The target is a WD40 repeat domain-containing protein from Mesorhizobium.

Target sequence: MKYQTPGGLYPTCIALHEAGAYIIAHPIGDGPIDADRTLLFAVQNDVATLIRDFGIEITGIAWLDGSLFAVDGYSGLYRLRDGDWRDLPDVGDPVPRINALRVVGGQLHGLTSEGVICLWQDPAWIEITPNDDDTYLFDLALEGTGKMMATGDNGFLAYVVNGGFQQIDVPTNASLTSVFALSRDTILVTGWNATALMGSADQLTQLDVEGRTETLMNTVRWENRILIAANEEILELKGTTLSVFGTTPAIRLTCDGNQLWKQYGRGVDRYENGRWVNVPLVANI

Starting binder sequence: MSAEELQKKIEKLIDDNAEDVKKKVKEKAKKLDANDKKVKEKFEDIFLKTYLQVIQEVFGTDAEVSYHLKPILMKRNRKVLRELYKEVMEELKK

Predicted structure:
Amino acid sequence: MKYQTPGGLYPTCIALHEAGAYIIAHPIGDGPIDADRTLLFAVQNDVATLIRDFGIEITGIAWLDGSLFAVDGYSGLYRLRDGDWRDLPDVGDPVPRINALRVVGGQLHGLTSEGVICLWQDPAWIEITPNDDDTYLFDLALEGTGKMMATGDNGFLAYVVNGGFQQIDVPTNASLTSVFALSRDTILVTGWNATALMGSADQLTQLDVEGRTETLMNTVRWENRILIAANEEILELKGTTLSVFGTTPAIRLTCDGNQLWKQYGRGVDRYENGRWVNVPLVANI
Amino acid sequence: MSAEELQKKIEKLIDDNAEDVKKKVKEKAKKLDANDKKVKEKFEDIFLKTYLQVIQEVFGTDAEVSYHLKPILMKRNRKVLRELYKEVMEELKK
Repeated sequence: MKYQTPGGLYPTCIALHEAGAYIIAHPIGDGPIDADRTLLFAVQNDVATLIRDFGIEITGIAWLDGSLFAVDGYSGLYRLRDGDWRDLPDVGDPVPRINALRVVGGQLHGLTSEGVICLWQDPAWIEITPNDDDTYLFDLALEGTGKMMATGDNGFLAYVVNGGFQQIDVPTNASLTSVFALSRDTILVTGWNATALMGSADQLTQLDVEGRTETLMNTVRWENRILIAANEEILELKGTTLSVFGTTPAIRLTCDGNQLWKQYGRGVDRYENGRWVNVPLVANI
Repeated sequence: MSAEELQKKIEKLIDDNAEDVKKKVKEKAKKLDANDKKVKEKFEDIFLKTYLQVIQEVFGTDAEVSYHLKPILMKRNRKVLRELYKEVMEELKK
């Protein structure tokens, strides 16, 4: 069976390392997206190679300290280091379903749909927030002074402190999908319905989005430019003004300070010399 | 379509199909092992995928829909999911 972009594979996550990228994608069959099967690609020199067919759902990947980590839909963890896999499908006590991985402060975190943040302390997940918050968590990042912040559905924005949340009131109930440090004192929080809140944590205001309603999924800093994935375009923030960086599909941006990638419905592209270069994903299995 | 418009359409489909999905979830969940340490997560997976089938029959397999779908499903159905899980677990332990 051959699966490929576009039309046969649905890319969901990109993890960058110094020499290239790792990408997970799900086969698209004759019916619903096949969430029970995830294909992992390694990309070097814009050539993607299938390196693992998991046969199960992988909900996120991340690169940390020479290792690629992958988490499955049952919070099992898989590590690739120096060509060797270490599989931990049945880690310790169960934690809520992890839907995303984030590396924060040099440590691997899992974000859940039940308001729980999990910290990986090999060989187990440790829950670091209360288990009775029903928030779907979208993002975890450091703000400019080094404090950890989380975002989630229903306008959830909070500091992560003392094993819990210190929630910040925001002027929206939209799902907040990203928090980004613009400077030591200023953050940008983006999300559904063109939400773009800028300022200090206690004085966030909505930027002028010129009538846009699309999701502003996340923000990256690339070559000292602040870029925002805005579904059918990429926006650039200068001061408090949003302008169009490019009119191109971009559901999410991934950047490591050097590489700039975008993912969209049925493909992934890398930015090089002013152009988006498509990287085909192909699997014969 | 905006995420807000998509959310409203998905919420209506959830509500319109709620009883049919509950029936399907209960039937699929009979295979679960009540003593499995991961039974809750496996139940949630059954619940999620059963709704995904209903919604994707209407919207197809568009990746943009898929990026929004799971958060909407979990948020809208969290109470129903928990109550149904308790009911299923009582049945499995008989």

Nothing here rests on a binding measurement; every structure and outcome is a prediction.

## Q56V

We begin in the binder's second helix with Q56V, which is predicted to be severely damaging. In the starting design, our first parent, the glutamine rests against target P32. The mutant cannot be placed reliably on the target, so we have no new contacts to compare. Valine branches right next to the backbone and is a poor helix former, which may be the trouble. We keep Q56.

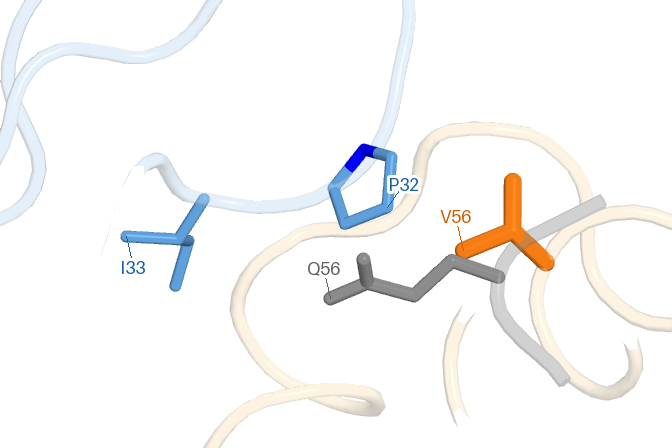
Q56V beside target P32 and I33, with the old side chain in gray, the new one in orange and target residues in blue. Only one of the repeated predictions is pictured each time, with dashes for its possible hydrogen bonds; some don't hold up in repeat predictions, and the text doesn't count them.

## E41L

Earlier in the same helix, E41L is expected to give a much stronger binder. The glutamate only grazes target Y74 and the stretch from P94 to R97, whereas leucine settles against Y74, P96 and R97. Two rings and the hydrocarbon stem of an arginine plausibly suit a nonpolar side chain, which is much easier to pull out of water than a carboxylate. Although binder K38 loses its hydrogen bond to the target Y74 backbone, this mutant becomes the parent.

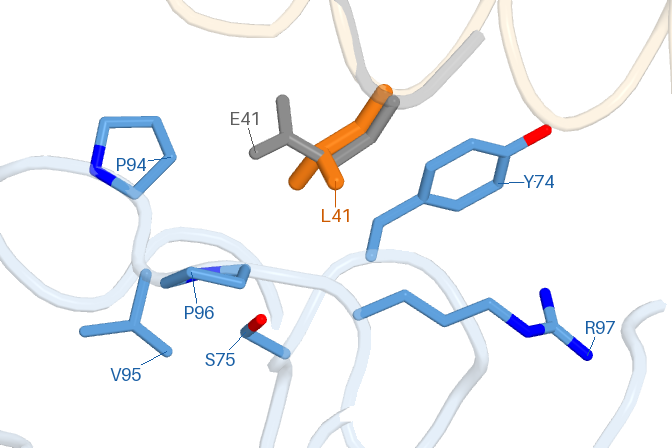
E41L among target Y74, P94, V95, P96 and R97.

## L41W

At that same position, L41W is predicted to be highly damaging. Tryptophan keeps target Y74 and P96, reaches V95 and E114, and even forms a hydrogen bond to the V95 backbone. But it gives up R97, and binder R78 loses a salt bridge with target D153. The large ring probably cannot sit where leucine does, and touching new neighbors does not make up for that. Leucine stays.

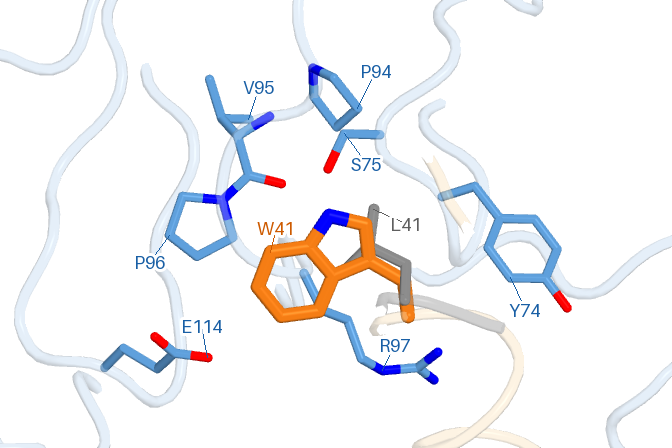
L41W with target Y74, V95, P96, R97 and E114.

## P71I

Over in the third helix, the P71I mutant is expected to be a far weaker binder. Proline lies against an aromatic cluster on the target, made of Y136, F138 and W192. Isoleucine retains F138 and W192 but loses Y136. Farther off, binder K49 loses its salt bridge with target E57, and binder S66 leaves target Y10. This suggests that a branched side chain fits the cluster poorly and shifts how the binder sits. We stay with proline.

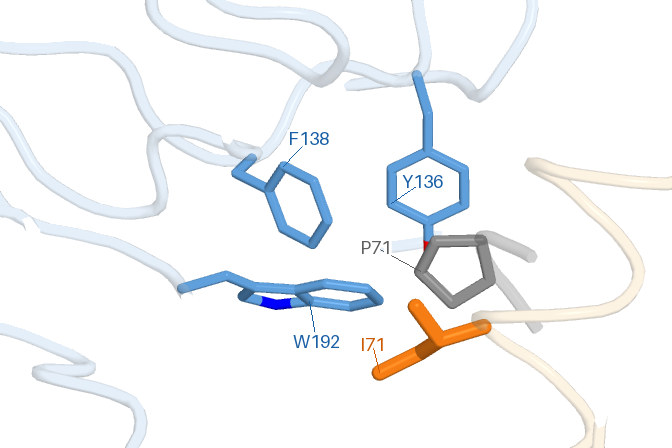
P71I facing target Y136, F138 and W192.

## E64Y

Near the start of the third helix, E64Y is predicted to be advantageous. The parent's glutamate makes a hydrogen bond to target N231. Tyrosine instead lies along T215 and N231 and bonds to the T215 backbone. The likely benefit is that its ring covers more surface while the residue still makes a polar contact. We carry E64Y forward alongside E41L.

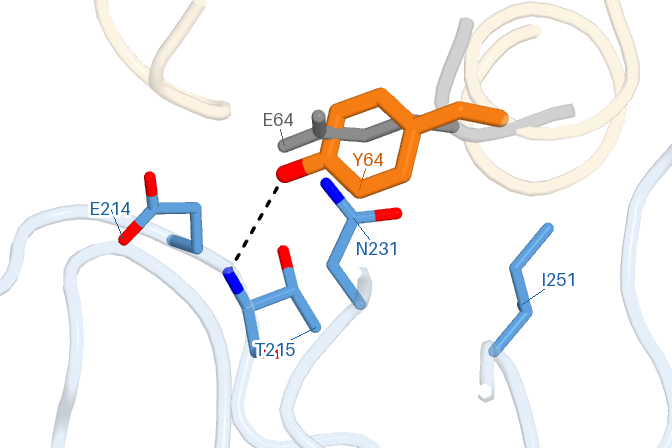
E64Y near target E214, T215, N231 and I251.

## P71F

Returning to the proline, we expect a weaker binder from P71F. Phenylalanine touches target Y136, F138 and W192, as proline does, and adds D153. The losses lie elsewhere: binder Y64 no longer bonds to the target T215 backbone, binder D45 loses a salt bridge with target R97, and binder M74 leaves target S113. Making room for this ring may cost more across the interface than it earns locally. The parent is unchanged.

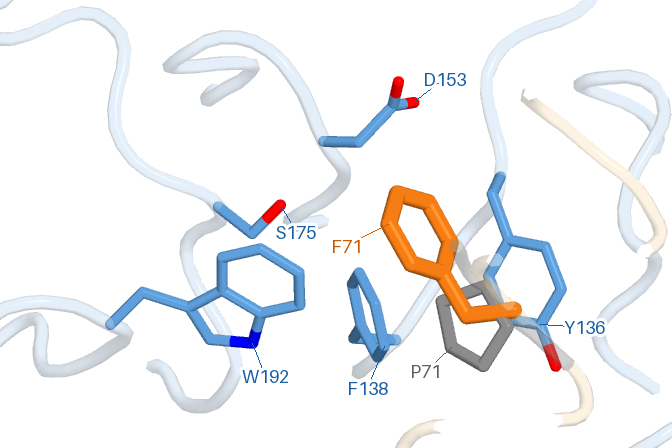
P71F amid target Y136, F138, D153 and W192.

## T61A

T61A, in the loop between the second and third helices, is predicted to be tolerated, with no real change. Alanine meets target I28 and I33 just as threonine does, so the hydroxyl seems dispensable against these nonpolar partners. Binder R78 loses its contacts with target T135 and D153 at no evident cost. With nothing gained, T61 remains.

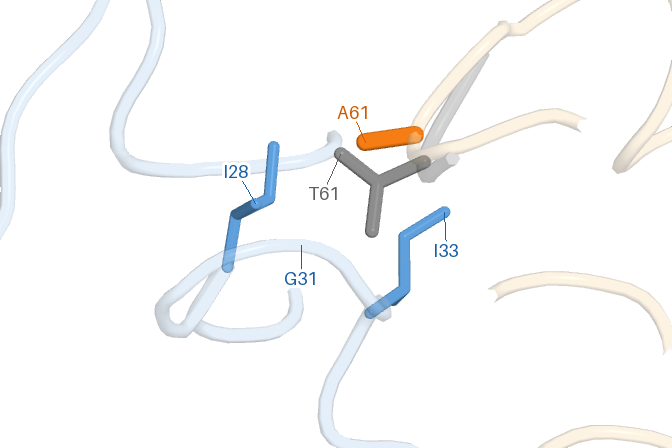
T61A next to target I28, G31 and I33.

## L41A

Back in the second helix, L41A is expected to make a much weaker binder. Where leucine spans target Y74, P96 and R97, alanine reaches only Y74. Nearby, binder K37 comes away from target P94, and binder K40 loses its salt bridge with target E114. Taken with the tryptophan result, this points to a site that needs filling by a nonpolar group of moderate size. We hold on to L41.

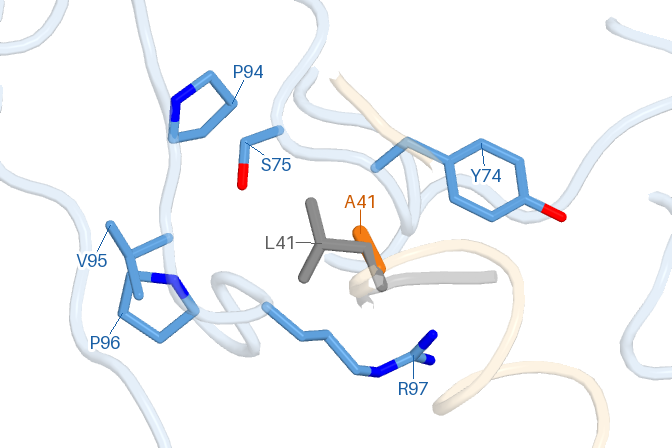
L41A opposite target Y74, P96 and R97.

## D45Y

One helical turn along, D45Y is predicted to be damaging. The aspartate sits close to the target's acidic D36 and E57, but it also has a hydrogen bond to Y74 and a salt bridge with R97. Tyrosine leans on D36 and Y74 and bonds to the D36 backbone, yet forfeits both original polar links. Binder K49 also loses its close fit against target A35 and D36. Apparently the aspartate is worth having despite its like-charged neighbors, and it stays.

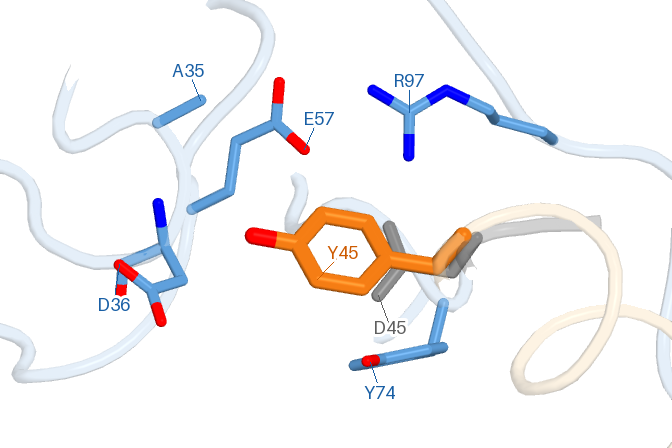
D45Y surrounded by target A35, D36, E57, Y74 and R97.

## E57I

Mutating the binder's own E57, in E57I, is predicted to be tolerated and essentially neutral. This second-helix glutamate only brushes target P32, and isoleucine finds no lasting partner. Contacts elsewhere come and go without a net effect. The position seems peripheral, and we do not adopt the mutation.

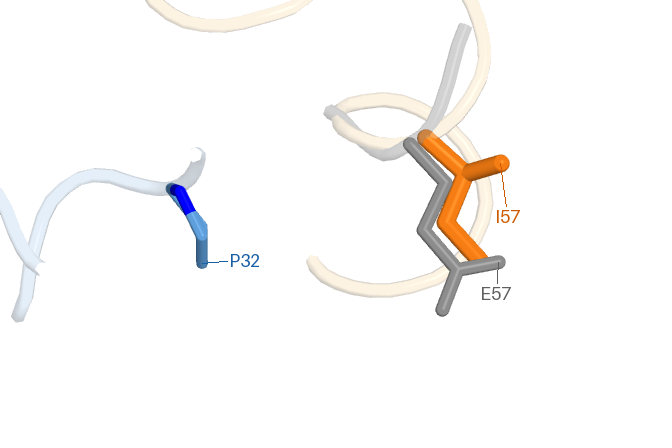
E57I with target P32.

## R78E

The charge reversal R78E, in the third helix, is expected to yield a far weaker binder. Arginine lies against target D134 and T135, donates a hydrogen bond to the D134 backbone and pairs with D153. Glutamate still touches D134, but now sets one negative charge beside another, and the polar links are gone. Since the D153 salt bridge vanishes harmlessly in T61A, repulsion and the lost backbone bond are the likelier causes. Arginine is retained.

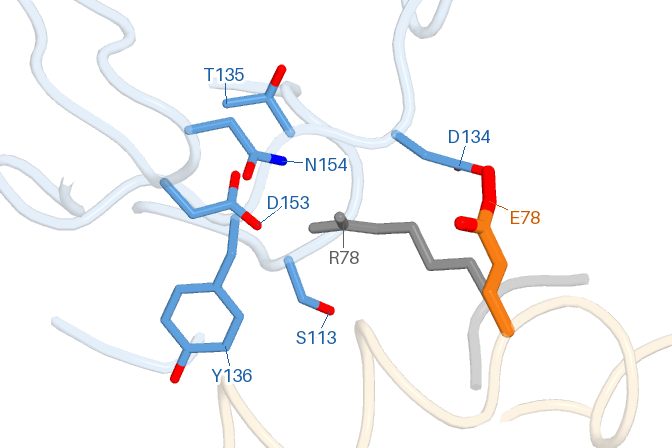
R78E alongside target S113, D134, T135 and D153.

## Q53N

With Q53N, in the second helix, we expect neither a stronger nor a weaker binder. The amide side chain becomes one carbon shorter, and both versions merely skim target P32. There is presumably little here to gain or lose, so we continue with the same parent.

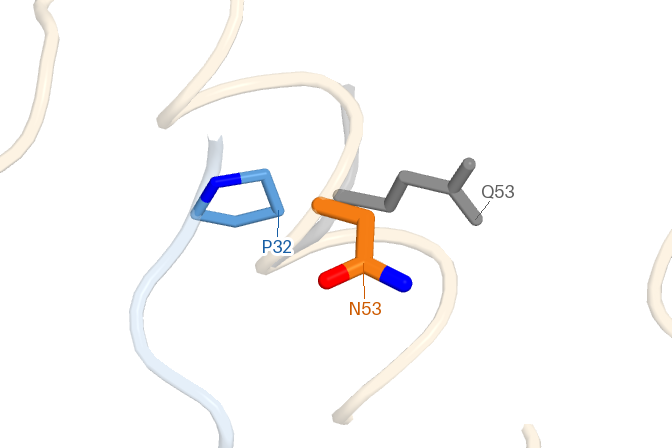
Q53N in the vicinity of target P32.

## A3D

At the start of the first helix, the mutation A3D is predicted to be advantageous. Alanine simply touches target W192. Aspartate instead nestles against N193, E214 and T215, with hydrogen bonds to the backbones of N193 and T215 and to the T215 side chain. Its own backbone also bonds to that of target T213. A short carboxylate is a good acceptor for backbone amides and hydroxyls, and this network probably anchors the end of the helix. The parent is now A3D+E41L+E64Y.

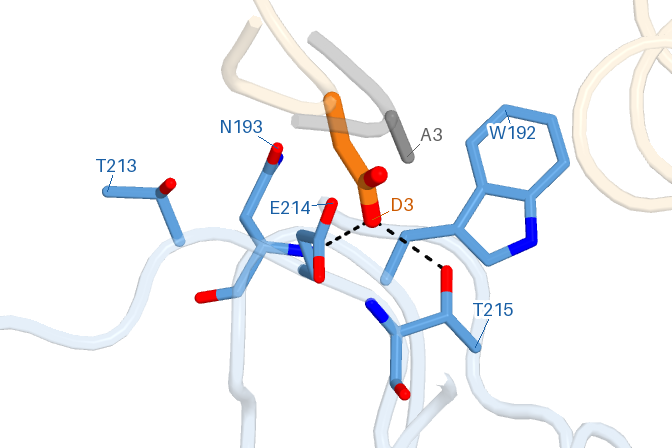
A3D among target W192, N193, T213, E214 and T215.

## P71W

On this parent, P71W is predicted to be tolerated, coming out about level. Tryptophan keeps proline's target partners, Y136, F138 and W192, and extends to S175, while binder D3 picks up target W192 and T213. So bulk alone cannot explain the isoleucine and phenylalanine results. The difference may be that tryptophan leaves the rest of the interface largely intact, although the parents differ too. It offers no clear advantage, and proline stays.

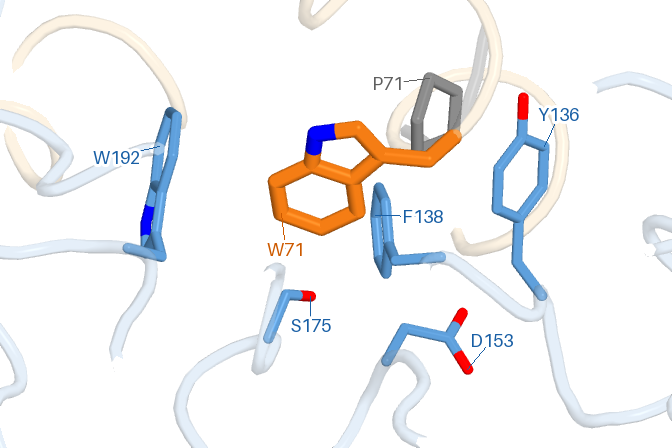
P71W against target Y136, F138, S175 and W192.

## D16E

The D16E mutant is expected to bind about as well as the parent. Neither acid makes a persistent contact with the target from this spot in the first helix. With the charge preserved as well, the target probably sees no difference. We leave D16 in place.

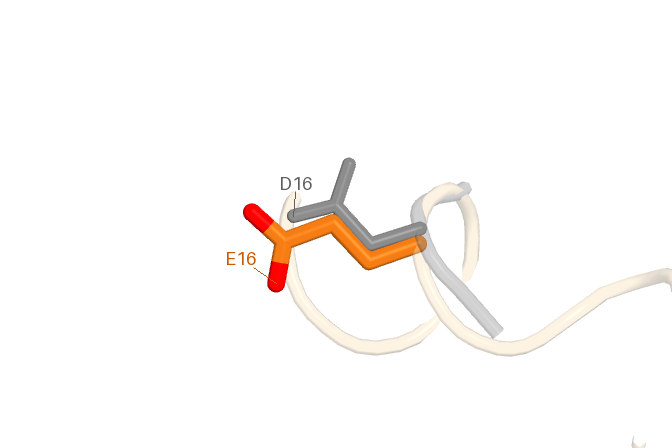
D16E, with no target residue near enough to be drawn.

## Q56L

Revisiting position 56, we find Q56L predicted to be tolerated, with no appreciable shift. In the current parent, glutamine contacts target P32 and bonds to the I33 backbone. Leucine keeps only the P32 contact, so that hydrogen bond appears optional. Compare valine: leucine, like glutamine, is longer and more comfortable in a helix, which suggests that shape matters more here than polarity. The parent keeps its glutamine.

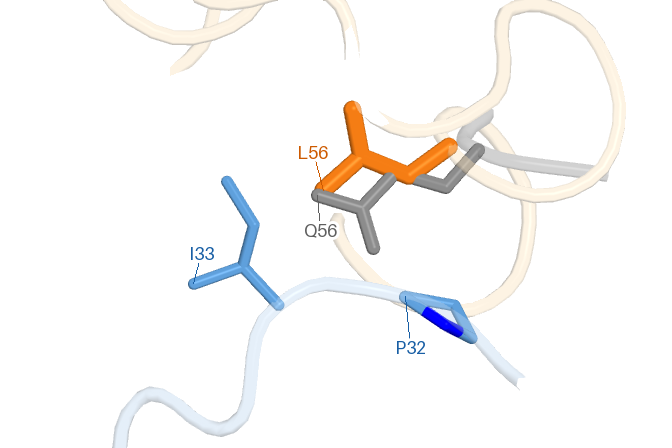
Q56L beside target P32 and I33.

## E44G

E44G, also in the second helix, is predicted to be tolerated, leaving things much as they are. Glutamate sits near the like charge of target E114, while glycine makes no stable contact. Any relief from repulsion may be offset by glycine's tendency to loosen a helix, though the contacts cannot tell us. This mutation is not carried forward.

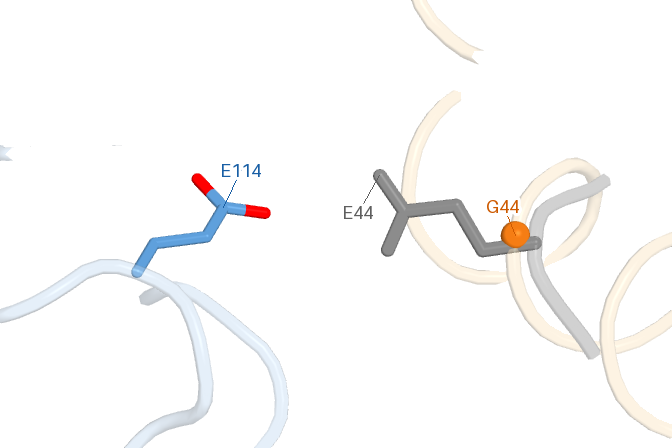
E44G across from target E114.

## What this target wants

The best design overall is A3D+E41L+E64Y. It is expected to be a much stronger binder than the starting design, and its interface is modelled with confidence.

Final binder sequence: MSDEELQKKIEKLIDDNAEDVKKKVKEKAKKLDANDKKVKLKFEDIFLKTYLQVIQEVFGTDAYVSYHLKPILMKRNRKVLRELYKEVMEELKK

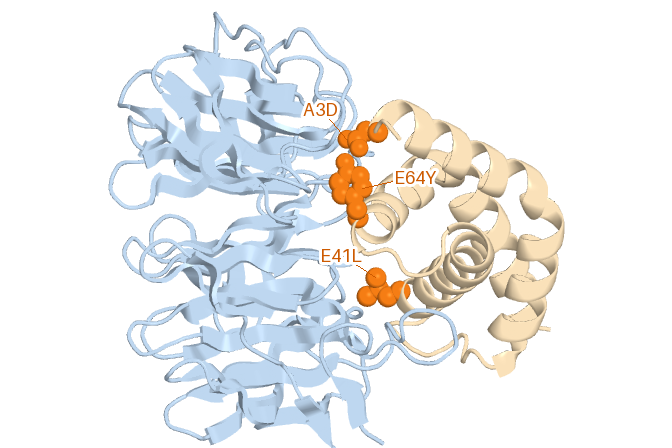
The whole final complex, with the target in pale blue, the binder in pale orange and side chains that differ from the start as orange spheres.

Above all, the predictions favor a medium-sized nonpolar side chain at binder position 41, where leucine fits against target Y74, P96 and R97. They also favor engaging the target loop around T215, with a short hydrogen-bond acceptor, aspartate, at binder position 3 and a polar aromatic, tyrosine, at 64.

Several original residues help carry the modelled interface. Binder position 78 calls for a positive hydrogen-bond donor facing target D134, and position 45 does better with aspartate than tyrosine beside target Y74. At binder position 71, proline suits the target's aromatic cluster, and of the replacements tried only tryptophan matches it. At 56, either glutamine or leucine serves against target P32. The substitutions tried at binder positions 16, 44, 53, 57 and 61 make little difference.

What the predictions tell us to avoid in the binder is a side chain as small as alanine or as large as tryptophan at 41, a negative charge at 78, tyrosine at 45, valine at 56, and isoleucine or phenylalanine at 71.